A helical minibinder on the head decoration protein: substitutions at the interface

The most distinctive residue of this site is an aspartate, the one acidic side chain on a surface that otherwise offers tyrosines, small hydrophobic residues and several basic groups. It belongs to a head decoration protein from Gammaproteobacteria, and the binder is a 90-residue helical minibinder. All structures and effects described here were computed; none was measured by experiment.

Target sequence: MPVLEEGKNLNDVLLYEGPNAISRSNIALNETELGTVVNSAGNKVKVDGTETPAGIVVGKDMVVDYHCIVSKKNLVWPATMSQQNIDTTLSKLSTMGIKAR
Starting binder sequence: SLAEIVLSIINNEKDADVVAERLMTILARLLKKYRNGDSPDDGVSIDELKAILQILQNYLEKVKGDPDVDDITIIILEMLVDFLKKVISQ

The predicted pose of the binder on its target:
């Protein structure tokens, strides 16, 4: 039986977060899907790979943005974003302490 | 000292994932303080940070050769090493 819309669970996206909520920040979000890579305005990062991401959606008005490990395959990108620009953005996430596995 | 605590954890814990978790726990205050490039010094000397870095680098090299150590554990330790390098270089 297919899983119709069980939805993505937080554990599918967030593989590790630091203790004492050090990996989490509250930002105003326009995106609700877990794993969405967002800019500081709370929107999906631009497809051209030029933005420094603010974090990855893990809840209402909440991202992980520091010292965490996320699932690469469960991240959500703009539909037309090239793999090269995704890889560039993943590199920026890595320098922020967000490692994608 | 903090460096002595780090070394004690590494020497007395057999399981690398326990070591990584405990190191993240004891360093959490420092991680939070230095988030976003804040001042590197608040109660921990640069010499002590260098000692901790050396201890972690030696440990990381040891556990990277161990096939029983989970890659998540390796990444956690790498994140701690990268963090200390950034703090010391500022």
């Amino acid at each position: 039986m297919p899983v119709l819309e069980e939805g993505k669970n937080l554990n599918d996206v967030l593989l590790y977060e630091g203790p004492n909520a050090i990996s989490r920040s509250n930002i105003a979000l326009n995106e609700t899907e877990l794993g969405t890579v967002v800019n500081s305005a709370g929107n999906k990062v631009k497809v051209d790979g030029t933005e420094t991401p603010a974090g990855i959606v893990v809840g209402k008005d909440m991202v992980v943005d520091y010292h965490c490990i996320v699932s690469k395959k469960n991240l959500v990108w703009p539909a037309t974003m090239s793999q090269q620009n995704i890889d560039t953005t993943l590199s920026k996430l890595s320098t922020m302490g967000i490692k994608a596995r | 000292s903090l460096a002595e605590i780090v070394l004690s954890i590494i020497n007395n814990e057999k399981d690398a994932d326990v070591v990584a978790e405990r190191l993240m726990t004891i360093l959490a205050r420092l991680l939070k303080k230095y988030r976003n490039g804040d001042s590197p010094d608040d109660g921990v000397s640069i010499d002590e940070l260098k000692a901790i870095l050396q201890i972690l680098q030696n440990y990381l090299e040891k556990v990277k050769g161990d096939p029983d150590v989970d890659d998540i554990t390796i990444i956690i330790l790498e994140m701690l090493v990268d963090f200390l390098k950034k703090v010391i270089s500022q």

That aspartate is the target's Asp65. In the starting model, the binder's second helix placed Arg35 against it, with a salt bridge to Asp65, a hydrogen bond to the target's Ser25 and packing on its Tyr66. On the same helix, Met24 packed on Tyr16 and Pro19, and Leu31 on Ile22 and His67. The binder's fourth helix covered the rest: Ile72, Ile75, Ile76 and Met79 lay over a patch around Tyr16 and Ile69, while Asp71 and Asp82 formed salt bridges with Arg101 and Lys99. Each variant below was built on the parent sequence, meaning the best design at that point.

Arg35Phe with Met79Arg: a far worse binder, by prediction, so the parent sequence stayed as it was. Arg35 had paired with the target's Asp65, and Met79 on helix 4 had packed on Tyr16, His67, Ile69 and Lys99. The model gave no dependable placement for the variant, so its new contacts cannot be read. A likely reason is charge: phenylalanine cannot pair with Asp65, and an arginine at 79 would sit near the target's Lys99.

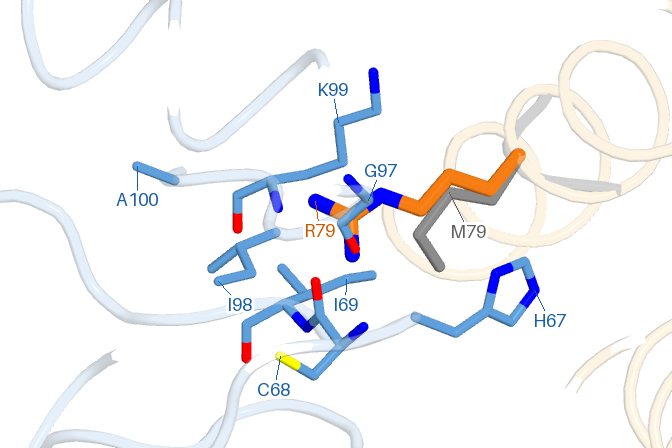
Met79Arg on helix 4, laid onto the earlier pose near the target's His67, Ile69 and Lys99, with the old side chain gray, the new one orange and the target's residues blue. Only one of the repeated predictions is pictured each time, with dashes for its possible hydrogen bonds; a bond that most other predictions lack is treated as absent in the text.

If we introduced Ile76Met and Phe83Tyr, both on helix 4, what the model led us to expect was much looser binding, and the parent sequence was kept. Met76 still packed on the target's Tyr16, as Ile76 had. Tyr83 gained packing on Tyr66, His67 and Gly97 and hydrogen bonds to His67, where Phe83 had made only marginal contact. Elsewhere, Leu31 lost Ile22, and Asp71 and Ile72 lost their packing on Arg101. Those losses may have contributed, but the contacts do not account for so large a drop.

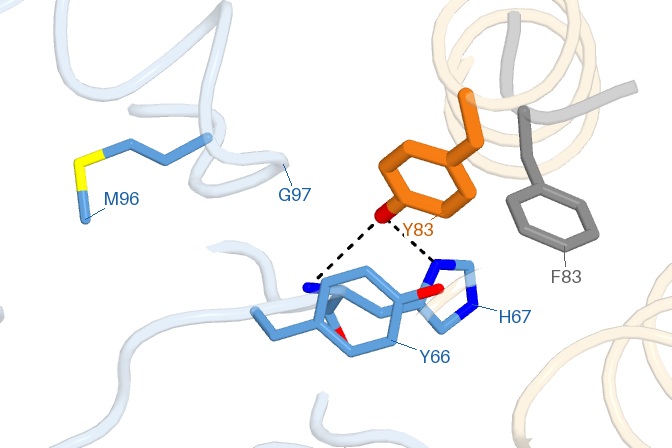
Phe83Tyr on helix 4, beside the target's Tyr66, His67 and Gly97.

The Met24Phe, Asp71Ser variant's grip on the target was predicted to be looser than before, and the parent sequence stood. On helix 2, Phe24 kept the packing on Tyr16 and Pro19 and added Gly18. On helix 4, Ser71 kept a hydrogen bond to the target's Arg101 but lost the salt bridge and packing that Asp71 had supplied. Met79 also gave up Tyr16 and Lys99. The loss of a negative charge facing Arg101 is a plausible cause, though the pair was not separated.

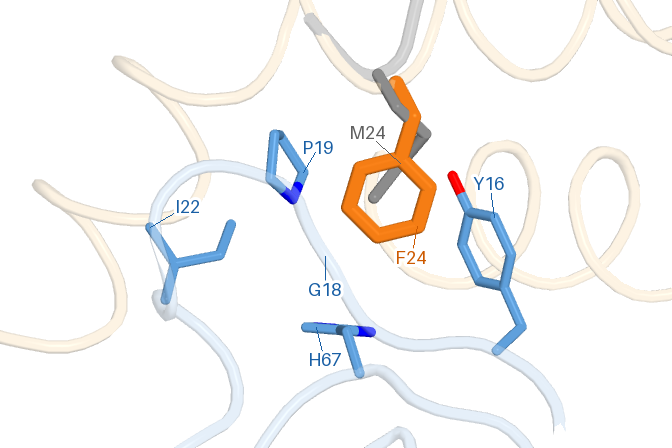
Met24Phe on helix 2, over the target's Tyr16, Gly18 and Pro19.

Under Arg35His and Leu80Tyr, the interface with the target was predicted to become far weaker, so neither substitution was carried forward. His35 hydrogen-bonded to the backbone of the target's Ile22 and packed on Ile22 and Tyr66, but the salt bridge with Asp65 and the hydrogen bond to Ser25 were gone. On helix 4, Leu80 had made no steady contact; Tyr80 reached Tyr16 with a hydrogen bond and packed on His67. Histidine is mostly uncharged at neutral pH, so a weaker answer to Asp65 probably mattered.

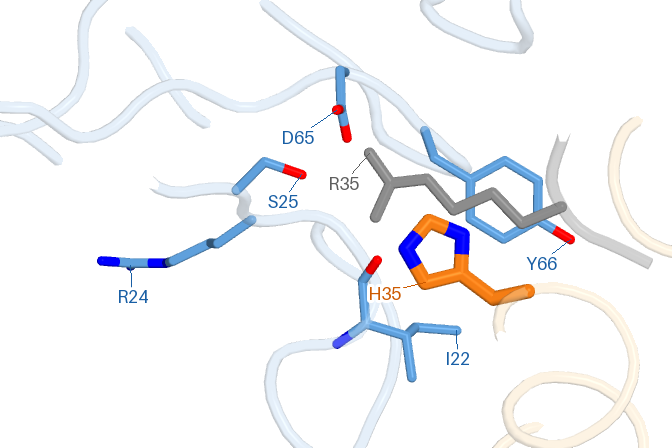
Arg35His on helix 2, facing the target's Ser25, Asp65 and Tyr66.

Summary for Tyr34His and Ile76His: a predicted improvement, and both entered the parent sequence. On helix 2, Tyr34 had only grazed the target's Tyr66, whereas His34 formed a hydrogen bond to it. On helix 4, His76 kept the packing of Ile76 on Tyr16 and added a hydrogen bond. Met24 and Met79 lost their packing on Tyr16, while Met79 gained Cys68. The new polar contacts with two target tyrosines may explain the gain, but the model does not say which substitution contributed more.

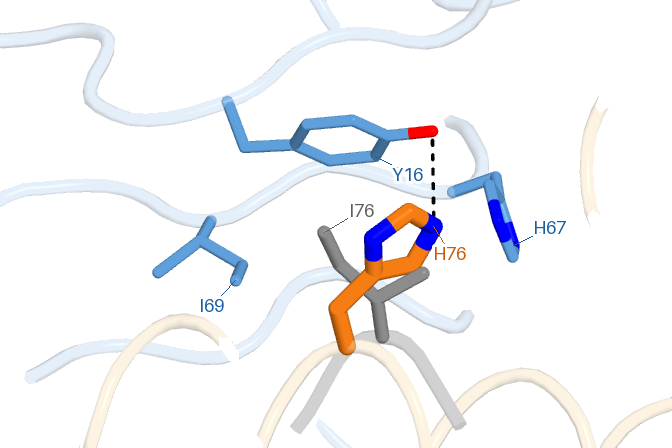
Ile76His on helix 4, against the target's Tyr16, with His67 and Ile69 nearby.

Glu21Met with Ile72Val: a far worse binder, in the model's estimate, and the parent sequence was retained. Residue 21, on helix 2, made only slight contact with the target's Tyr16 before and after. Ile72, on helix 4, had packed on Leu15, Ile69 and Arg101; the shorter Val72 merely grazed all three. Lost hydrophobic contact at 72 is the likelier reason, although the two substitutions were tested together.

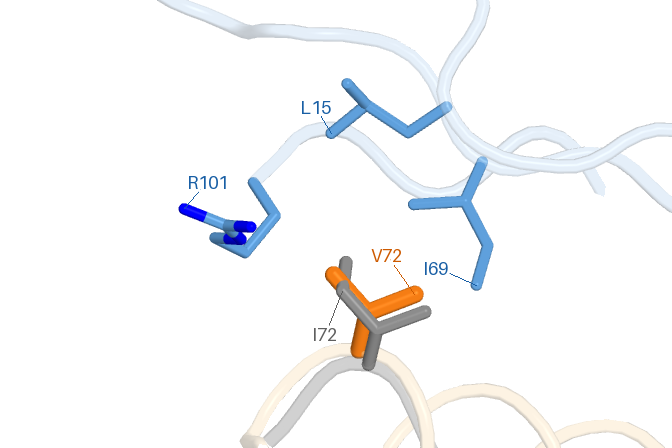
Ile72Val on helix 4, above the target's Leu15, Ile69 and Arg101.

If we introduced Leu31Trp and His34Ser, both on helix 2, what the prediction showed was much looser binding, and the parent sequence was unchanged. Leu31 had packed on the target's Tyr66 and His67, with its backbone hydrogen-bonded to Tyr66, and His34 had hydrogen-bonded to Tyr66 as well. The variant had no trustworthy pose, so what replaced these contacts is unknown. Tryptophan's bulk may not have fitted where leucine did.

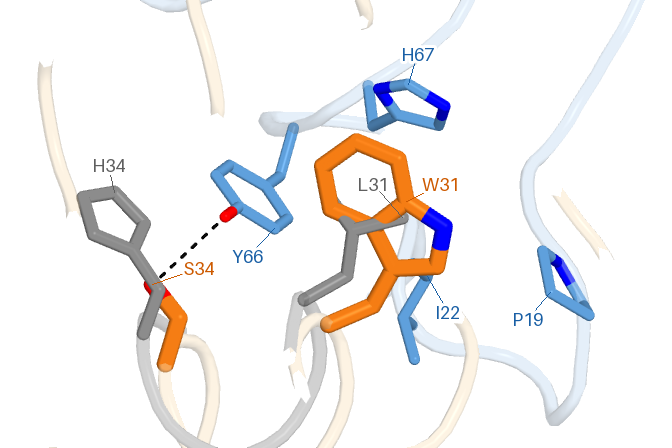
Leu31Trp and His34Ser on helix 2, near the target's Ile22, Tyr66 and His67.

The Lys32Arg, Arg35Lys variant's grip on the target was predicted to be tighter than before, and both helix 2 substitutions joined the parent sequence. Lys32 had scarcely met the target's Ile22; Arg32 packed on it. Lys35 kept the salt bridge with Asp65, the hydrogen bond to Ser25 and the packing on Tyr66. It also packed on Ile22 and hydrogen-bonded to the backbones of Ile22 and Arg24, where Arg35 had reached only that of Ile22. Retaining the positive charge opposite Asp65 while adding contacts fits the result.

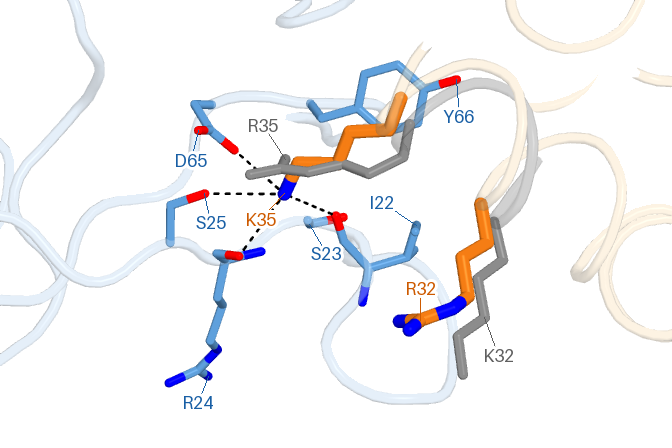
Arg35Lys and Lys32Arg on helix 2, around the target's Ile22, Arg24, Ser25 and Asp65.

Under Leu31Lys and Arg32His, the interface with the target was predicted to become far weaker, and the parent sequence held. Lys31 made a salt bridge with Asp65 and hydrogen bonds to Ser25 and to the backbones of Ile22 and Arg24, much the set that Lys35 had made in the parent. His32 lost Ile22 and only brushed Ser25. On helix 4, Ile72 lost Leu15 and Ile69, and His76 lost its hydrogen bond to Tyr16. The new polar contacts probably did not repay the lost hydrophobic ones.

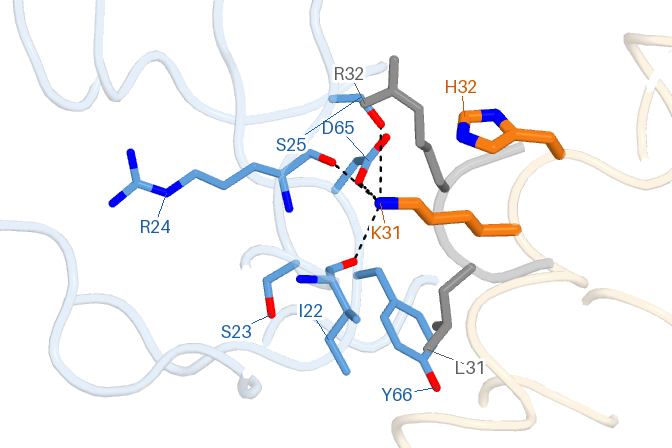
Leu31Lys and Arg32His on helix 2, with the old binder laid onto the new pose by the target's Ile22, Ser25 and Asp65.

Summary for Asp71Ile and Asp82Ser: a predicted setback, so both aspartates stayed. Each sat on helix 4 and formed a salt bridge, Asp71 with the target's Arg101 and Asp82 with its Lys99. Ile71 still packed on Arg101, but without a charge to pair with it, and Ser82 made no lasting contact. Losing two negative charges opposite two basic residues is the simplest explanation.

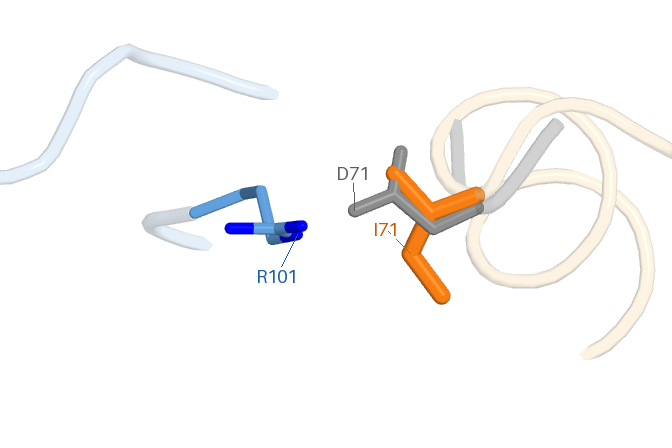
Asp71Ile on helix 4, beside the target's Arg101.

Leu31Val with His76Glu: a far worse binder, as computed, and the parent sequence was kept. Leu31 on helix 2 had packed on the target's Tyr66 and His67, and His76 on helix 4 had both packed on and hydrogen-bonded to Tyr16. No reliable pose emerged, so the new contacts are unknown. Valine is smaller than leucine, and glutamate brings a charge to a spot beside an aromatic ring; either could have hurt.

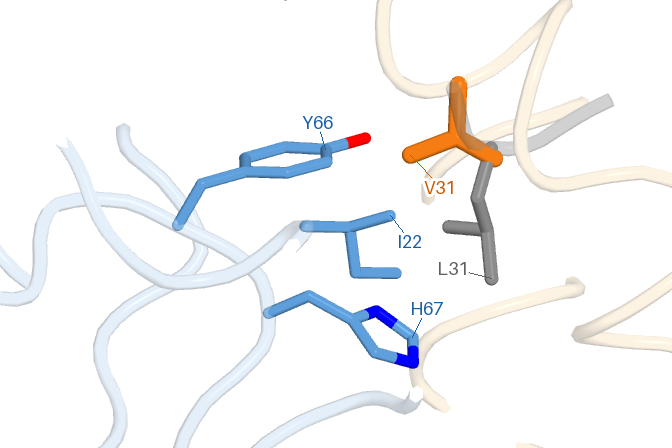
Leu31Val on helix 2, near the target's Ile22, Tyr66 and His67.

If we introduced His76Met and Asp82Glu, both on helix 4, what the model showed was tighter binding, and both were carried forward. Met76 gave up the hydrogen bond to the target's Tyr16 but still packed on it. Glu82 preserved the salt bridge with Lys99. On helix 2, Met24 regained packing on Tyr16 and Ala28 gained Pro19. The added hydrophobic contact may account for the gain. Met76 had also appeared in the much weaker variant with Phe83Tyr, so its effect cannot be judged apart from its partner and background.

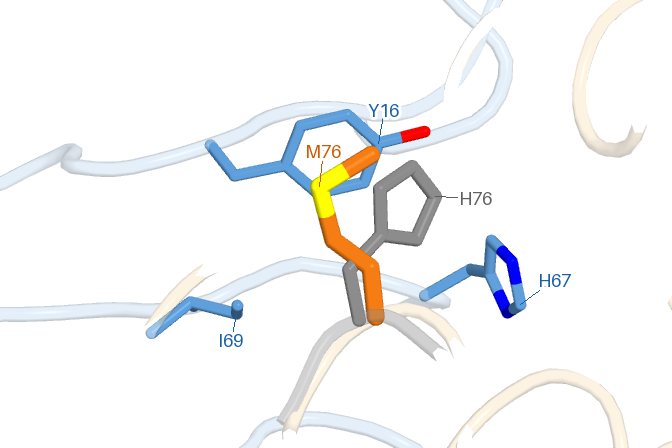
His76Met on helix 4, against the target's Tyr16, with His67 and Ile69 nearby.

The Leu31Met, Lys35Ser variant's grip on the target was predicted to be far looser than before, and the parent sequence remained. Met31 kept the backbone hydrogen bond to Tyr66 and the packing on Tyr66 and His67, and added Ile22. Ser35 kept only packing on Tyr66, losing the salt bridge with Asp65 and every hydrogen bond. His34 also lost its contacts with Tyr66. The missing charge at 35 is the likelier cause, given how well Met31 preserved its contacts.

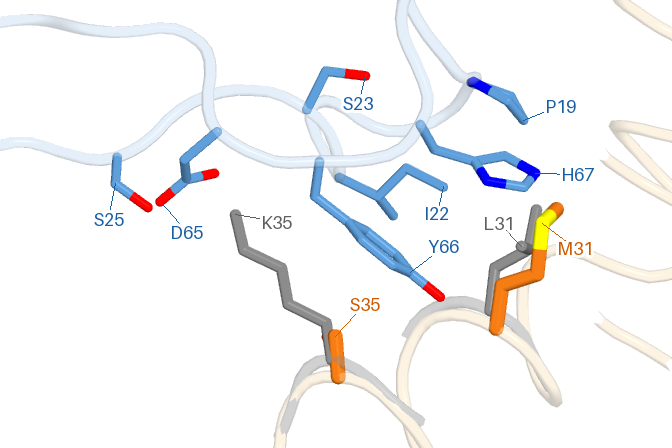
Leu31Met and Lys35Ser on helix 2, around the target's Ile22, Asp65, Tyr66 and His67.

Under Lys35Val and Ile72Asp, the interface with the target was predicted to become far weaker, and neither substitution was kept. Lys35 had held Asp65 and Ser25 from helix 2, while Ile72 had packed on Leu15 and Ile69 from helix 4. The variant could not be placed with confidence. Its chemistry was reversed at both points, with a hydrophobic group facing an aspartate and a charge facing a hydrophobic patch, which probably explains the result.

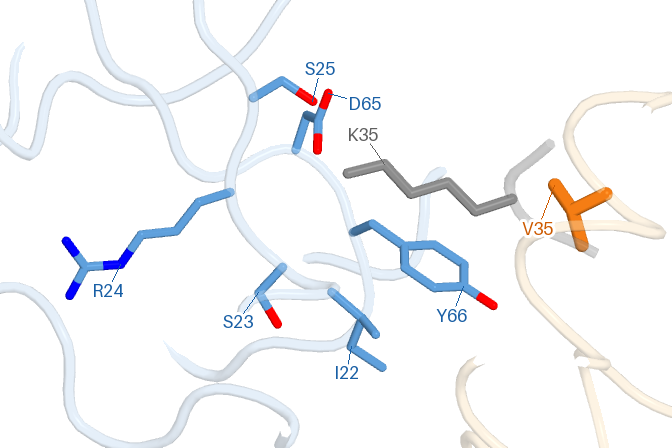
Lys35Val on helix 2, facing the target's Ser25, Asp65 and Tyr66.

Summary for Leu80Met and Glu82Met: a predicted setback, with the parent sequence unchanged. Residue 80 on helix 4 made only faint contact with the target's His67 either way. Met82 packed on Lys99 but could not form the salt bridge that Glu82 had made. Losing that charge pair is the probable reason.

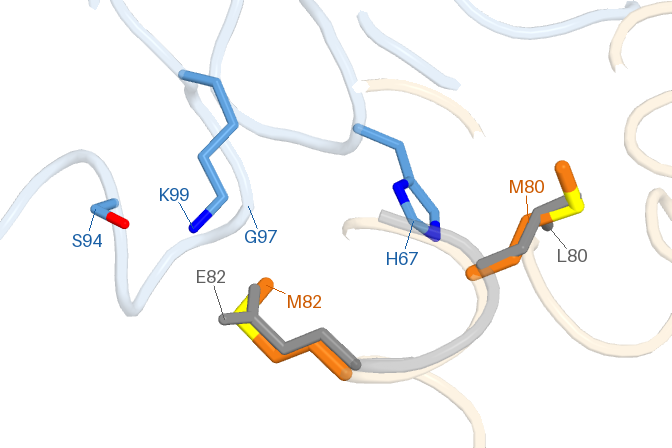
Glu82Met and Leu80Met on helix 4, near the target's Lys99 and His67.

Met24Gln with Lys35Phe: a far worse binder, by prediction, and both helix 2 residues stayed as they were. Gln24 kept the packing of Met24 on the target's Tyr16 and His67 and added hydrogen bonds to both. Phe35 packed on Tyr66 but lost the salt bridge with Asp65 and all the hydrogen bonds of Lys35. Leu31 lost Tyr66, and Arg32 lost Ile22 and its hydrogen bond to the backbone of Asn20. The uncharged ring at 35 is the likelier fault.

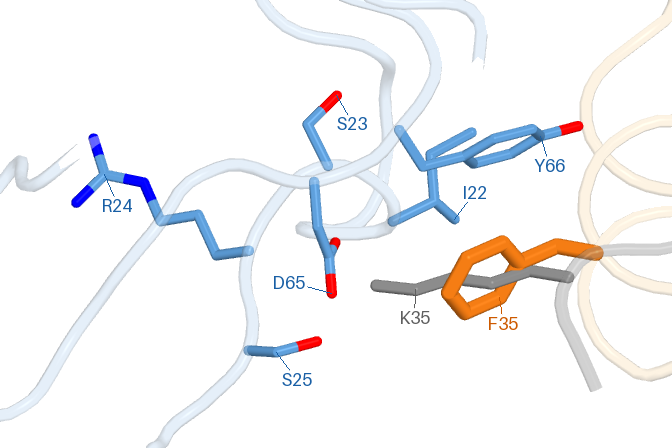
Lys35Phe on helix 2, facing the target's Ser25, Asp65 and Tyr66.

If we introduced Ile75Phe and Met79Gln, both on helix 4, what the model suggested was much looser binding, and the parent sequence stood. Ile75 had packed on the target's Ile69, Lys99 and Arg101, and Met79 on Tyr16, His67, Cys68, Ile69 and Lys99. With no pose firm enough to read, the new contacts are unknown. A larger ring at 75 and a polar group at 79 may both have suited this hydrophobic patch poorly.

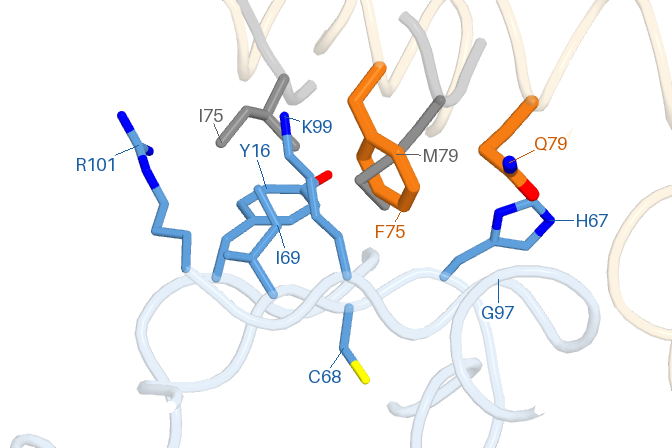
Ile75Phe and Met79Gln on helix 4, over the target's Tyr16, His67, Ile69 and Lys99.

The best design overall was therefore the parent sequence formed when His76Met and Asp82Glu were added. Relative to the start, it carries Lys32Arg, Tyr34His, Arg35Lys, Ile76Met and Asp82Glu. It was predicted to bind far better than the starting design, with a confidently modelled interface.

Final binder sequence: SLAEIVLSIINNEKDADVVAERLMTILARLLRKHKNGDSPDDGVSIDELKAILQILQNYLEKVKGDPDVDDITIIMLEMLVEFLKKVISQ

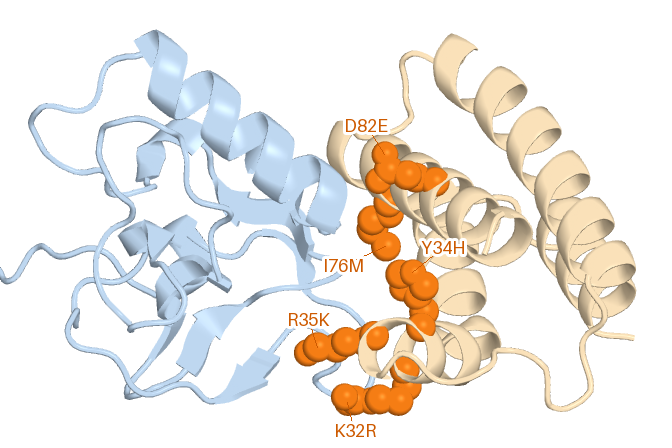
The whole final complex, with the target in pale blue, the binder in pale orange and the side chains that differ from the start as orange spheres.

For this target, the predictions favor a positive charge at binder position 35, opposite the target's Asp65. Lysine served best there, and the phenylalanine, histidine, serine and valine variants all fared much worse, though each came with a second substitution. They also favor acids at 71 and 82, to pair with Arg101 and Lys99; glutamate at 82 was part of an improvement, while uncharged replacements at either position accompanied weaker predictions.

Between these charged points, the interface seems to want well-fitted hydrophobic side chains: leucine at 31, isoleucine at 72 and 75, and methionine at 24 and 79. Every replacement tried at these positions came with a weaker prediction, but always alongside another change, so the evidence for each is suggestive only. Position 76, over Tyr16, accepted histidine and later methionine in improved designs. Arginine at 32 and histidine at 34 belonged to improved pairs and add contacts with Ile22 and Tyr66.

What the predictions advise against is removing the charge that faces Asp65, Lys99 or Arg101, placing polar or charged groups on the patch around Ile69, and counting new hydrogen bonds as gains without checking what was lost elsewhere.